Scientist: The target is a KTSC domain-containing protein from Actinomycetes, possibly just one domain of it.

Target sequence: MIERTFWRVMVIRDNVIIDWRVAPTSLAEAYANVLRLRYPNDQIRAKQVSDYEAAYPPDQPYDPRD

Starting nanobody, numbered sequentially along the chain: QVQLVESGGGLVQAGGSLRLSCTASGRTFSLYPMAWFRQAPGKEREFLATVDWSDGDTYYMDSVKGRFTISRDKGKNTVYLQMDSLKPEDTAVYYCTAIVIDGRVRQYWGQGTQVTVSS

Predicted starting complex, target first:
Amino acid sequence: MIERTFWRVMVIRDNVIIDWRVAPTSLAEAYANVLRLRYPNDQIRAKQVSDYEAAYPPDQPYDPRD
Amino acid sequence: QVQLVESGGGLVQAGGSLRLSCTASGRTFSLYPMAWFRQAPGKEREFLATVDWSDGDTYYMDSVKGRFTISRDKGKNTVYLQMDSLKPEDTAVYYCTAIVIDGRVRQYWGQGTQVTVSS
């Protein structure tokens, strides 16, 4: 079947998403690691998103309840 | 539609080198990560390396870091995996993958290319 499960991996500084990537489940941890290397002092969070939601930028500000 | 085609696999002696290519073709190609995986017989497919299509940042698993180099050529819609100091343990089918956004996100895989490293 077509892969429909994606993750938005986000870099968060003071409730602002300052960078992000979209990855399928098989790449999500790799992308989190890329972002951890690039942003060693910022919080990295991943949120599961649909293939449609993933096509658009994340809403601001970051809602930690997600 | 998008198609990914790997090439460059083959038989090589331990200590040798191979360069794999993965070329994307089709309707839409956007700024998204391309990555290499491999699968040895009887094992799960494992992630090896990724390159950010836009800025070129890379990440490697420890098992290949220092021996494998991922790169991309945006003009040719191609990602490469330069494999040096090959070991018999590197024997596997190598796959590339990419995601494309066009109103929705889709993941594509190539058919794979066999790499066999003899001792």
């Amino acid at each position: 079947m077509i892969e429909r499960t994606f993750w938005r991996v986000m870099v968060i500084r003071d409730n602002v998403i300052i960078d992000w990537r979209v990855a399928p489940t098989s790449l999500a941890e790799a992308y989190a690691n890329v972002l951890r290397l690039r942003y060693p002092n910022d919080q990295i969070r991943a949120k599961q998103v649909s293939d449609y939601e993933a096509a658009y930028p994340p809403d601001q500000p970051y809602d930690p309840r997600d | 539609q998008v198609q990914l085609v790997e090439s460059g696999g083959g038989l090589v002696q331990a200590g040798g080198s191979l360069r794999l290519s993965c070329t994307a073709s089709g309707r839409t190609f956007s700024l998204y990560p391309m990555a290499w995986f491999r699968q040895a017989p009887g094992k799960e497919r494992e992630f090896l390396a990724t390159v950010d299509w836009s800025d070129g940042d890379t990440y490697y698993m420890d098992s290949v870091k220092g021996r494998f180099t991922i790169s991309r050529d945006k003009g040719k819609n191609t990602v490469y995996l330069q494999m040096d100091s090959l070991k018999p343990e590197d024997t596997a089918v190598y796959y590339c993958t990419a995601i494309v956004i066009d109103g929705r996100v889709r993941q594509y895989w190539g058919q794979g290319t066999q790499v066999t490293v003899s001792s």

Colleague: All structures and effects on binding here are computed estimates, untested by experiment.

Scientist: In CDR2, the binder's Tyr59 rests against the target's Ala30, Asn33 and Val34 and hydrogen-bonds to Asn33. What does Y59L do?

Colleague: It ranks lower than the starting design, and the variant cannot be placed reliably on the target. Leucine keeps hydrophobic character, but probably cannot replace the broad ring and its hydrogen bond on this helix.

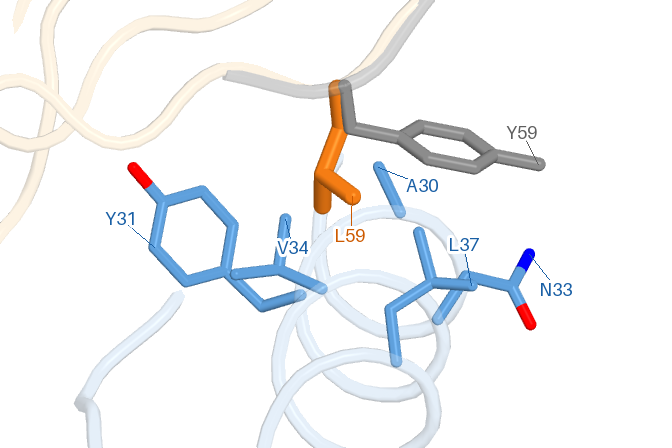
Y59L laid onto the earlier design's pose, with the old side chain gray, the new one orange, and target residues including Ala30, Asn33 and Val34 blue. The close-ups each come from a single predicted structure, whose polar contacts are dashed; some don't hold up in repeat predictions, and the text doesn't count them.

Scientist: The binder's Thr50, also in CDR2, packs against and hydrogen-bonds to the target's Tyr31. How about T50N?

Colleague: That is a predicted loss, with no dependable binding pose. Asparagine can form hydrogen bonds too, but its longer, more polar side chain may fit poorly beside the ring.

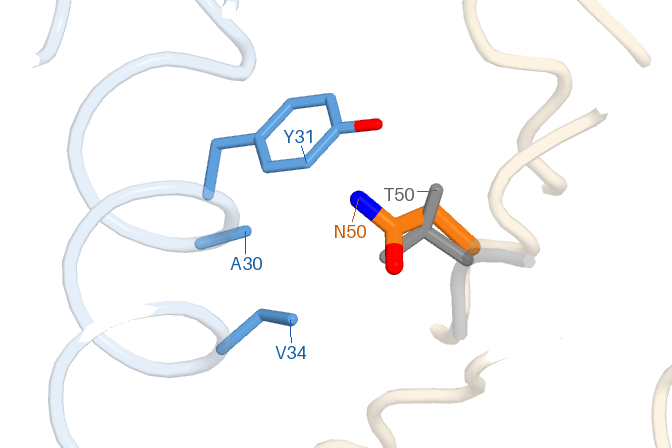
T50N beside the target's Ala30, Tyr31 and Val34.

Scientist: In CDR3, the binder's Val105 contacts the target's Phe6, Val22 and Ala54, and its backbone hydrogen-bonds to that of the target's Asp51. And V105W?

Colleague: The variant ranks worse, and its position on the target is uncertain. Tryptophan may be too bulky for a spot where the backbones come so close.

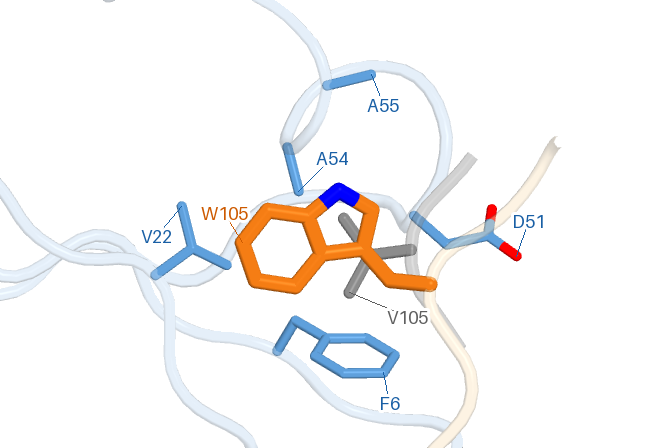
V105W among the target's Phe6, Val22, Asp51 and Ala54.

Scientist: Next door, the binder's Arg106 only grazes the target's Phe6. What happens with R106A?

Colleague: It is predicted to be harmless, with no real gain, so Arg106 stays. Alanine also just brushes Phe6, suggesting that the long, charged side chain contributes little here.

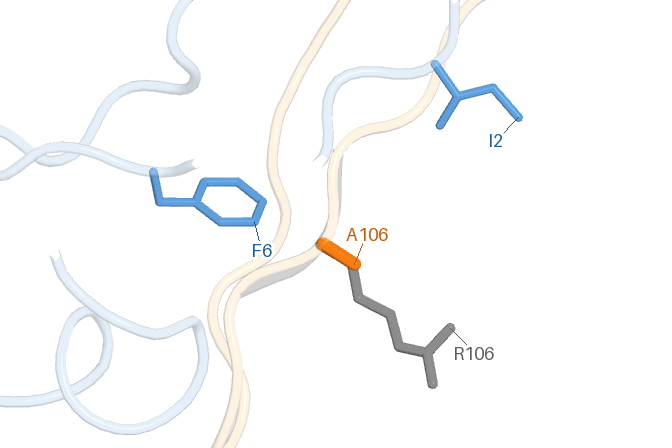
R106A near the target's Ile2 and Phe6.

Scientist: Back at the binder's Tyr59, which lies against the target's Ala30, Asn33 and Val34, what about Y59D?

Colleague: This is predicted to be harmful, and no trustworthy pose emerges. Aspartate puts a charge beside nonpolar side chains. Since leucine also ranks lower, the position seems to need tyrosine's combination of ring and hydrogen bonding.

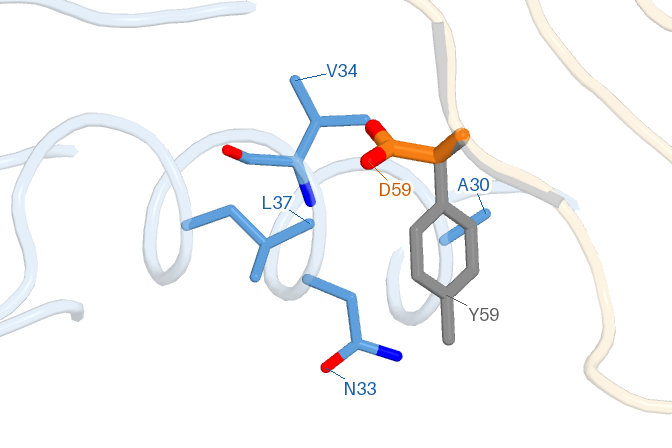
Y59D laid onto the earlier design's pose, near the target's Ala30, Asn33 and Val34.

Scientist: The binder's Ile99, in CDR3, sits against Val22 and Pro24 on a target strand. How does I99M fare?

Colleague: It ranks about level and is not carried forward. Methionine keeps those contacts and also reaches the target's Phe6 and Ala23. The cost of ordering its flexible chain may offset the extra packing.

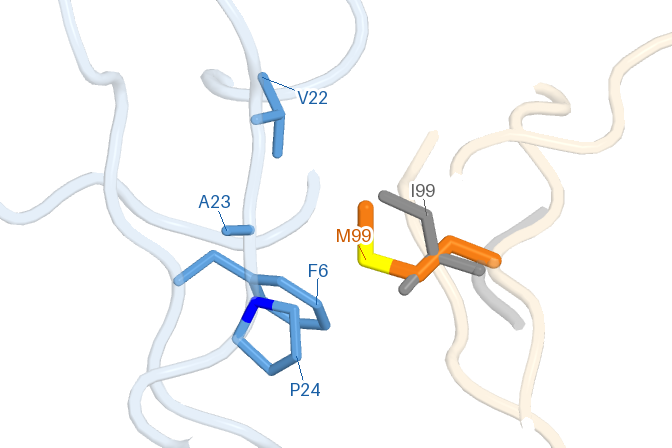
I99M with the target's Phe6, Val22, Ala23 and Pro24.

Scientist: What if V105N replaces the binder's valine that nestles against the target's Phe6, Val22 and Ala54?

Colleague: The variant ranks lower, without a reliable pose. Asparagine is much nearer valine's size than tryptophan is, but a polar amide probably suits these hydrophobic neighbours badly. Both results point to a compact, nonpolar side chain.

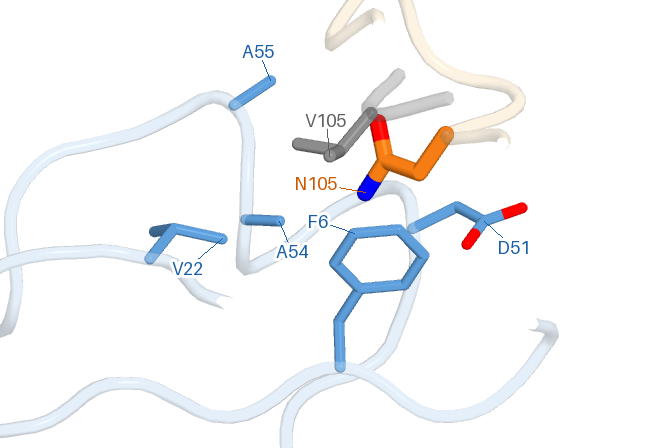
V105N near the target's Phe6, Val22, Asp51 and Ala54.

Scientist: And T50D, where the binder's threonine packs and hydrogen-bonds with the target's Tyr31?

Colleague: That brings a large predicted loss, and the binding arrangement is unresolved. Aspartate resembles asparagine in shape but carries a charge, and shielding that charge from water would plausibly add to the penalty.

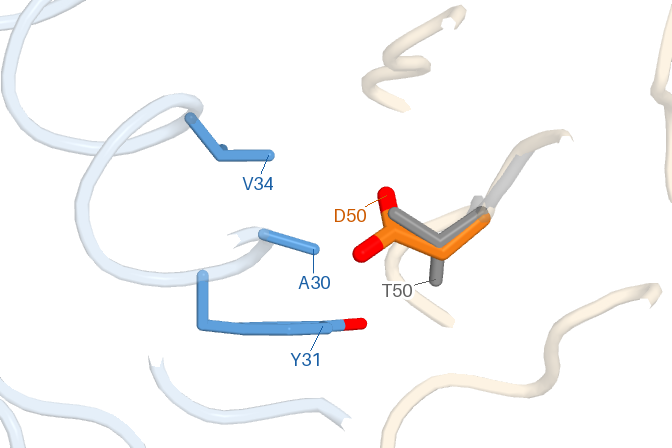
T50D laid onto the earlier design's pose, beside the target's Ala30, Tyr31 and Val34.

Scientist: At the base of CDR3, the binder's Thr97 makes only slight contact with the target's Leu27. What does T97S do?

Colleague: It ranks worse, and the pose becomes doubtful. So faint a contact doesn't explain that. Threonine's branched shape may help support the binder's own strand beneath the loop.

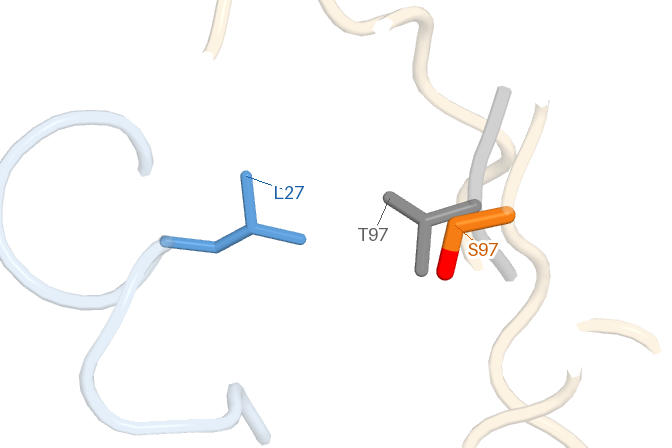
T97S near the target's Leu27.

Scientist: The binder's Arg104, in CDR3, packs against the target's Asp51 and Tyr52, with a salt bridge to the former and a hydrogen bond to the latter. What about R104G?

Colleague: The substitution is predicted to be harmful, leaving no convincing pose. Glycine cannot supply those side-chain interactions, and it may also loosen the loop next to the binder's Val105.

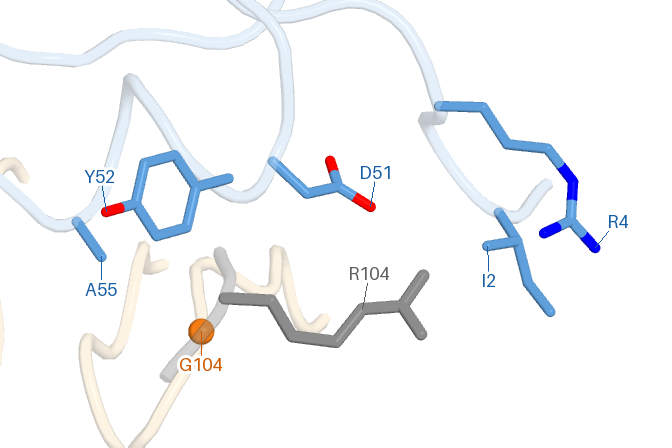
R104G with target residues including Arg4, Asp51 and Tyr52.

Scientist: Returning to the binder's Ile99, against the target's Val22 and Pro24, how does I99L compare?

Colleague: It ranks higher, and this variant replaces the start as the best design so far. Leucine touches the target's Phe6, Val22, Ala23 and Pro24, just as methionine does, so the contacts alone don't explain the difference. Perhaps leucine covers this nonpolar patch with a better shape and less flexibility.

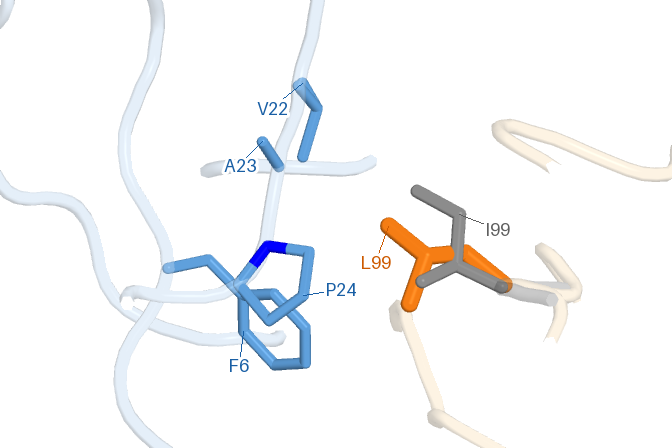
I99L with the target's Phe6, Val22, Ala23 and Pro24.

Scientist: With Leu99 in place, the binder's Asp52 in CDR2 lies against the target's Arg21 and forms a salt bridge with it. What happens with D52Y?

Colleague: The modelled interface improves greatly, making this the best design so far. The tyrosine packs against the target's Arg21 and Tyr31 and hydrogen-bonds to the backbone of its Val22, while the binder's backbone here bonds to Tyr31.

Elsewhere, the binder's Tyr32 gains a hydrogen bond to the target's Ala54 backbone. The binder's Asp57 now meets the target's Val34 and forms a salt bridge with Arg21. The likely benefit is added packing and hydrogen bonding while Arg21 still has acidic partners.

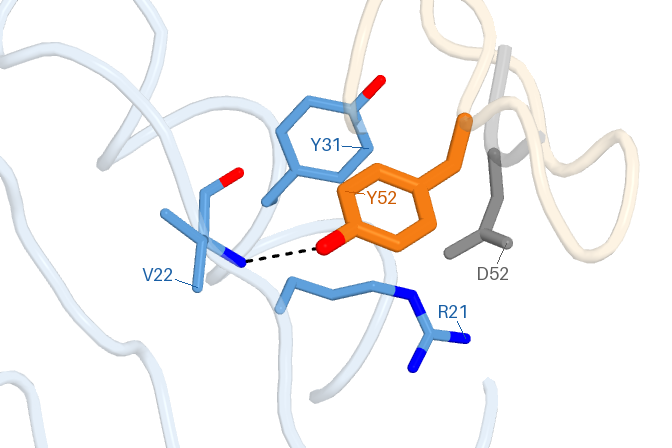
D52Y with the target's Arg21, Val22 and Tyr31.

Scientist: The binder's new Tyr52 has both ring contacts and that bond to the target's Val22 backbone. How does Y52F do?

Colleague: It ranks far worse, so tyrosine stays. Phenylalanine still packs against the target's Arg21 and Tyr31 and adds Val34, but both hydrogen bonds at this position vanish. The binder also loses the bonds from Thr50 to the target's Tyr31 and from Tyr32 to its Ala54. Since only a hydroxyl is removed, that group probably anchors the ring and helps align the surrounding interface.

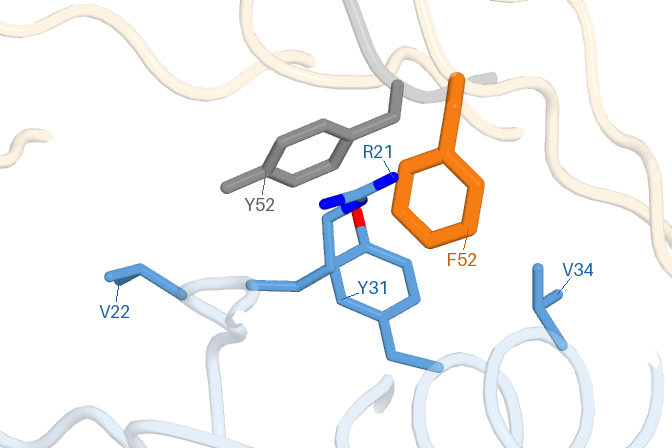
Y52F with the target's Arg21, Val22, Tyr31 and Val34.

Scientist: The binder's Thr58, in CDR2, hardly reaches the target's Val34. What about T58F?

Colleague: The ranking is essentially unchanged, and it is not kept. Phenylalanine makes only the same marginal contact, so it probably points away from the target. The binder's Asp55 loses its salt bridge with the target's Arg38, at no evident cost.

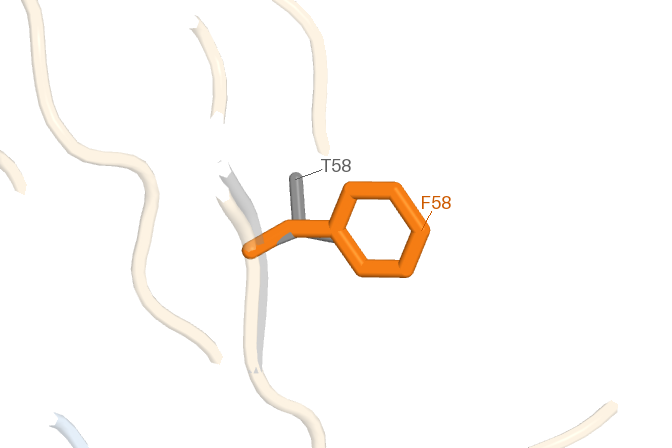
T58F, with no target residue close enough to be drawn.

Scientist: And T58S, at that same threonine on the fringe of the target's Val34?

Colleague: It comes out about even with the best design so far, which keeps Thr58. Serine also just skims Val34. A close approach of like charges, between the binder's Arg104 and the target's Arg4, disappears without a clear benefit. This position seems tolerant of size.

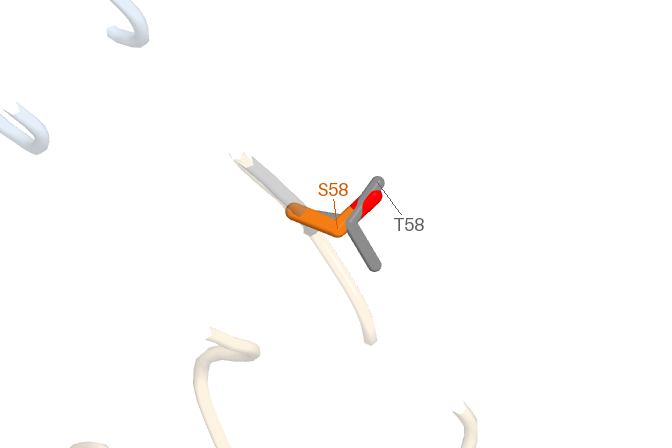
T58S, with no target residue near enough to show.

Scientist: In CDR1, the binder's Tyr32 contacts the target's Trp20 and Val22 and hydrogen-bonds to its Ala54 backbone. What does Y32L do?

Colleague: It gives a predicted gain and becomes the best design so far. Leucine keeps only the Val22 contact, so the contacts don't account for the improvement. A smaller nonpolar side chain may let the neighbouring loops settle more comfortably.

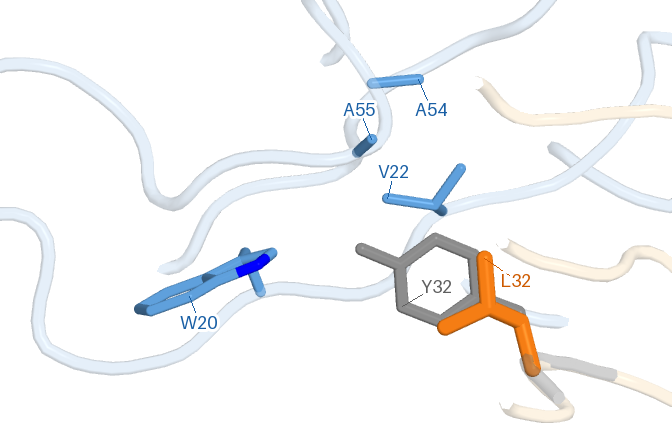
Y32L near the target's Trp20, Val22, Ala54 and Ala55.

Scientist: In this design the binder's Thr50 packs against the target's Leu27 and Tyr31, still hydrogen-bonding to Tyr31. How about T50G?

Colleague: The modelled interface deteriorates sharply, so threonine stays. Glycine scarcely contacts Tyr31, and the packing and hydrogen bond are gone. Together with asparagine and aspartate, this suggests that the site needs filling by a small, neutral side chain offering both a hydroxyl and nonpolar surface.

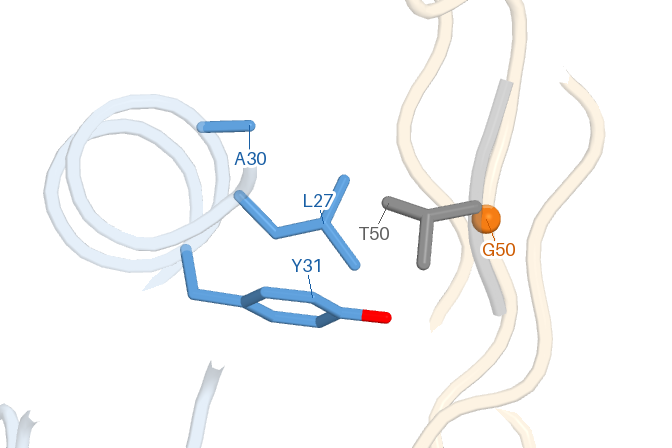
T50G near the target's Leu27, Ala30 and Tyr31.

Scientist: Which design is best overall?

Colleague: The one carrying I99L+D52Y+Y32L. It ranks far higher than the start, and its interface is predicted with confidence.

Final sequence: QVQLVESGGGLVQAGGSLRLSCTASGRTFSLLPMAWFRQAPGKEREFLATVYWSDGDTYYMDSVKGRFTISRDKGKNTVYLQMDSLKPEDTAVYYCTALVIDGRVRQYWGQGTQVTVSS

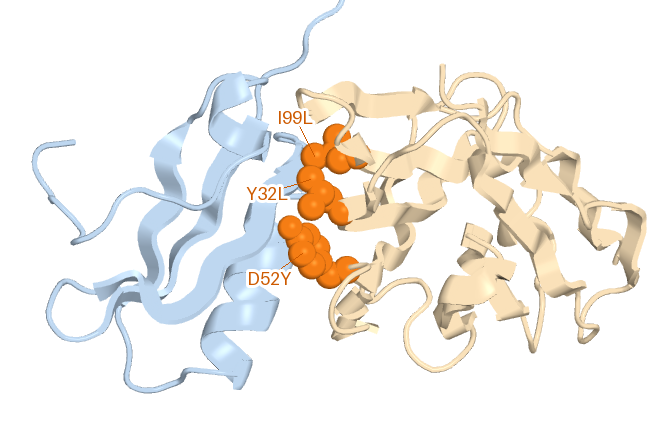
The whole final complex, with the target pale blue, the binder pale orange and the side chains that differ from the start as orange spheres.

Scientist: So what does this target want from a binder?

Colleague: The predictions favor nonpolar side chains of moderate size around the target's Phe6, Val22 and Pro24, supplied by the binder's Leu32, Leu99 and Val105. The binder's Pro33, Ala35, Phe37 and Phe47 cover the target's Leu27, though no variant probes them.

Around the target helix bearing Tyr31, they favor residues that both pack and hydrogen-bond: the binder's Thr50, Tyr59 and Tyr52, whose hydroxyl reaches the target's Val22 backbone. Charges pair up nearby, with the binder's Asp55 and Asp57 facing the target's Arg21, Asp57 also reaching its Arg38, and the binder's Arg104 meeting the target's Asp51.

Binder positions 58 and 106 look tolerant, whereas Thr97 is worth keeping despite its faint contact. The predictions argue against aspartate or asparagine at 50, leucine or aspartate at 59, a bulky or polar residue at 105, glycine at 50 or 104, and phenylalanine in place of tyrosine at 52.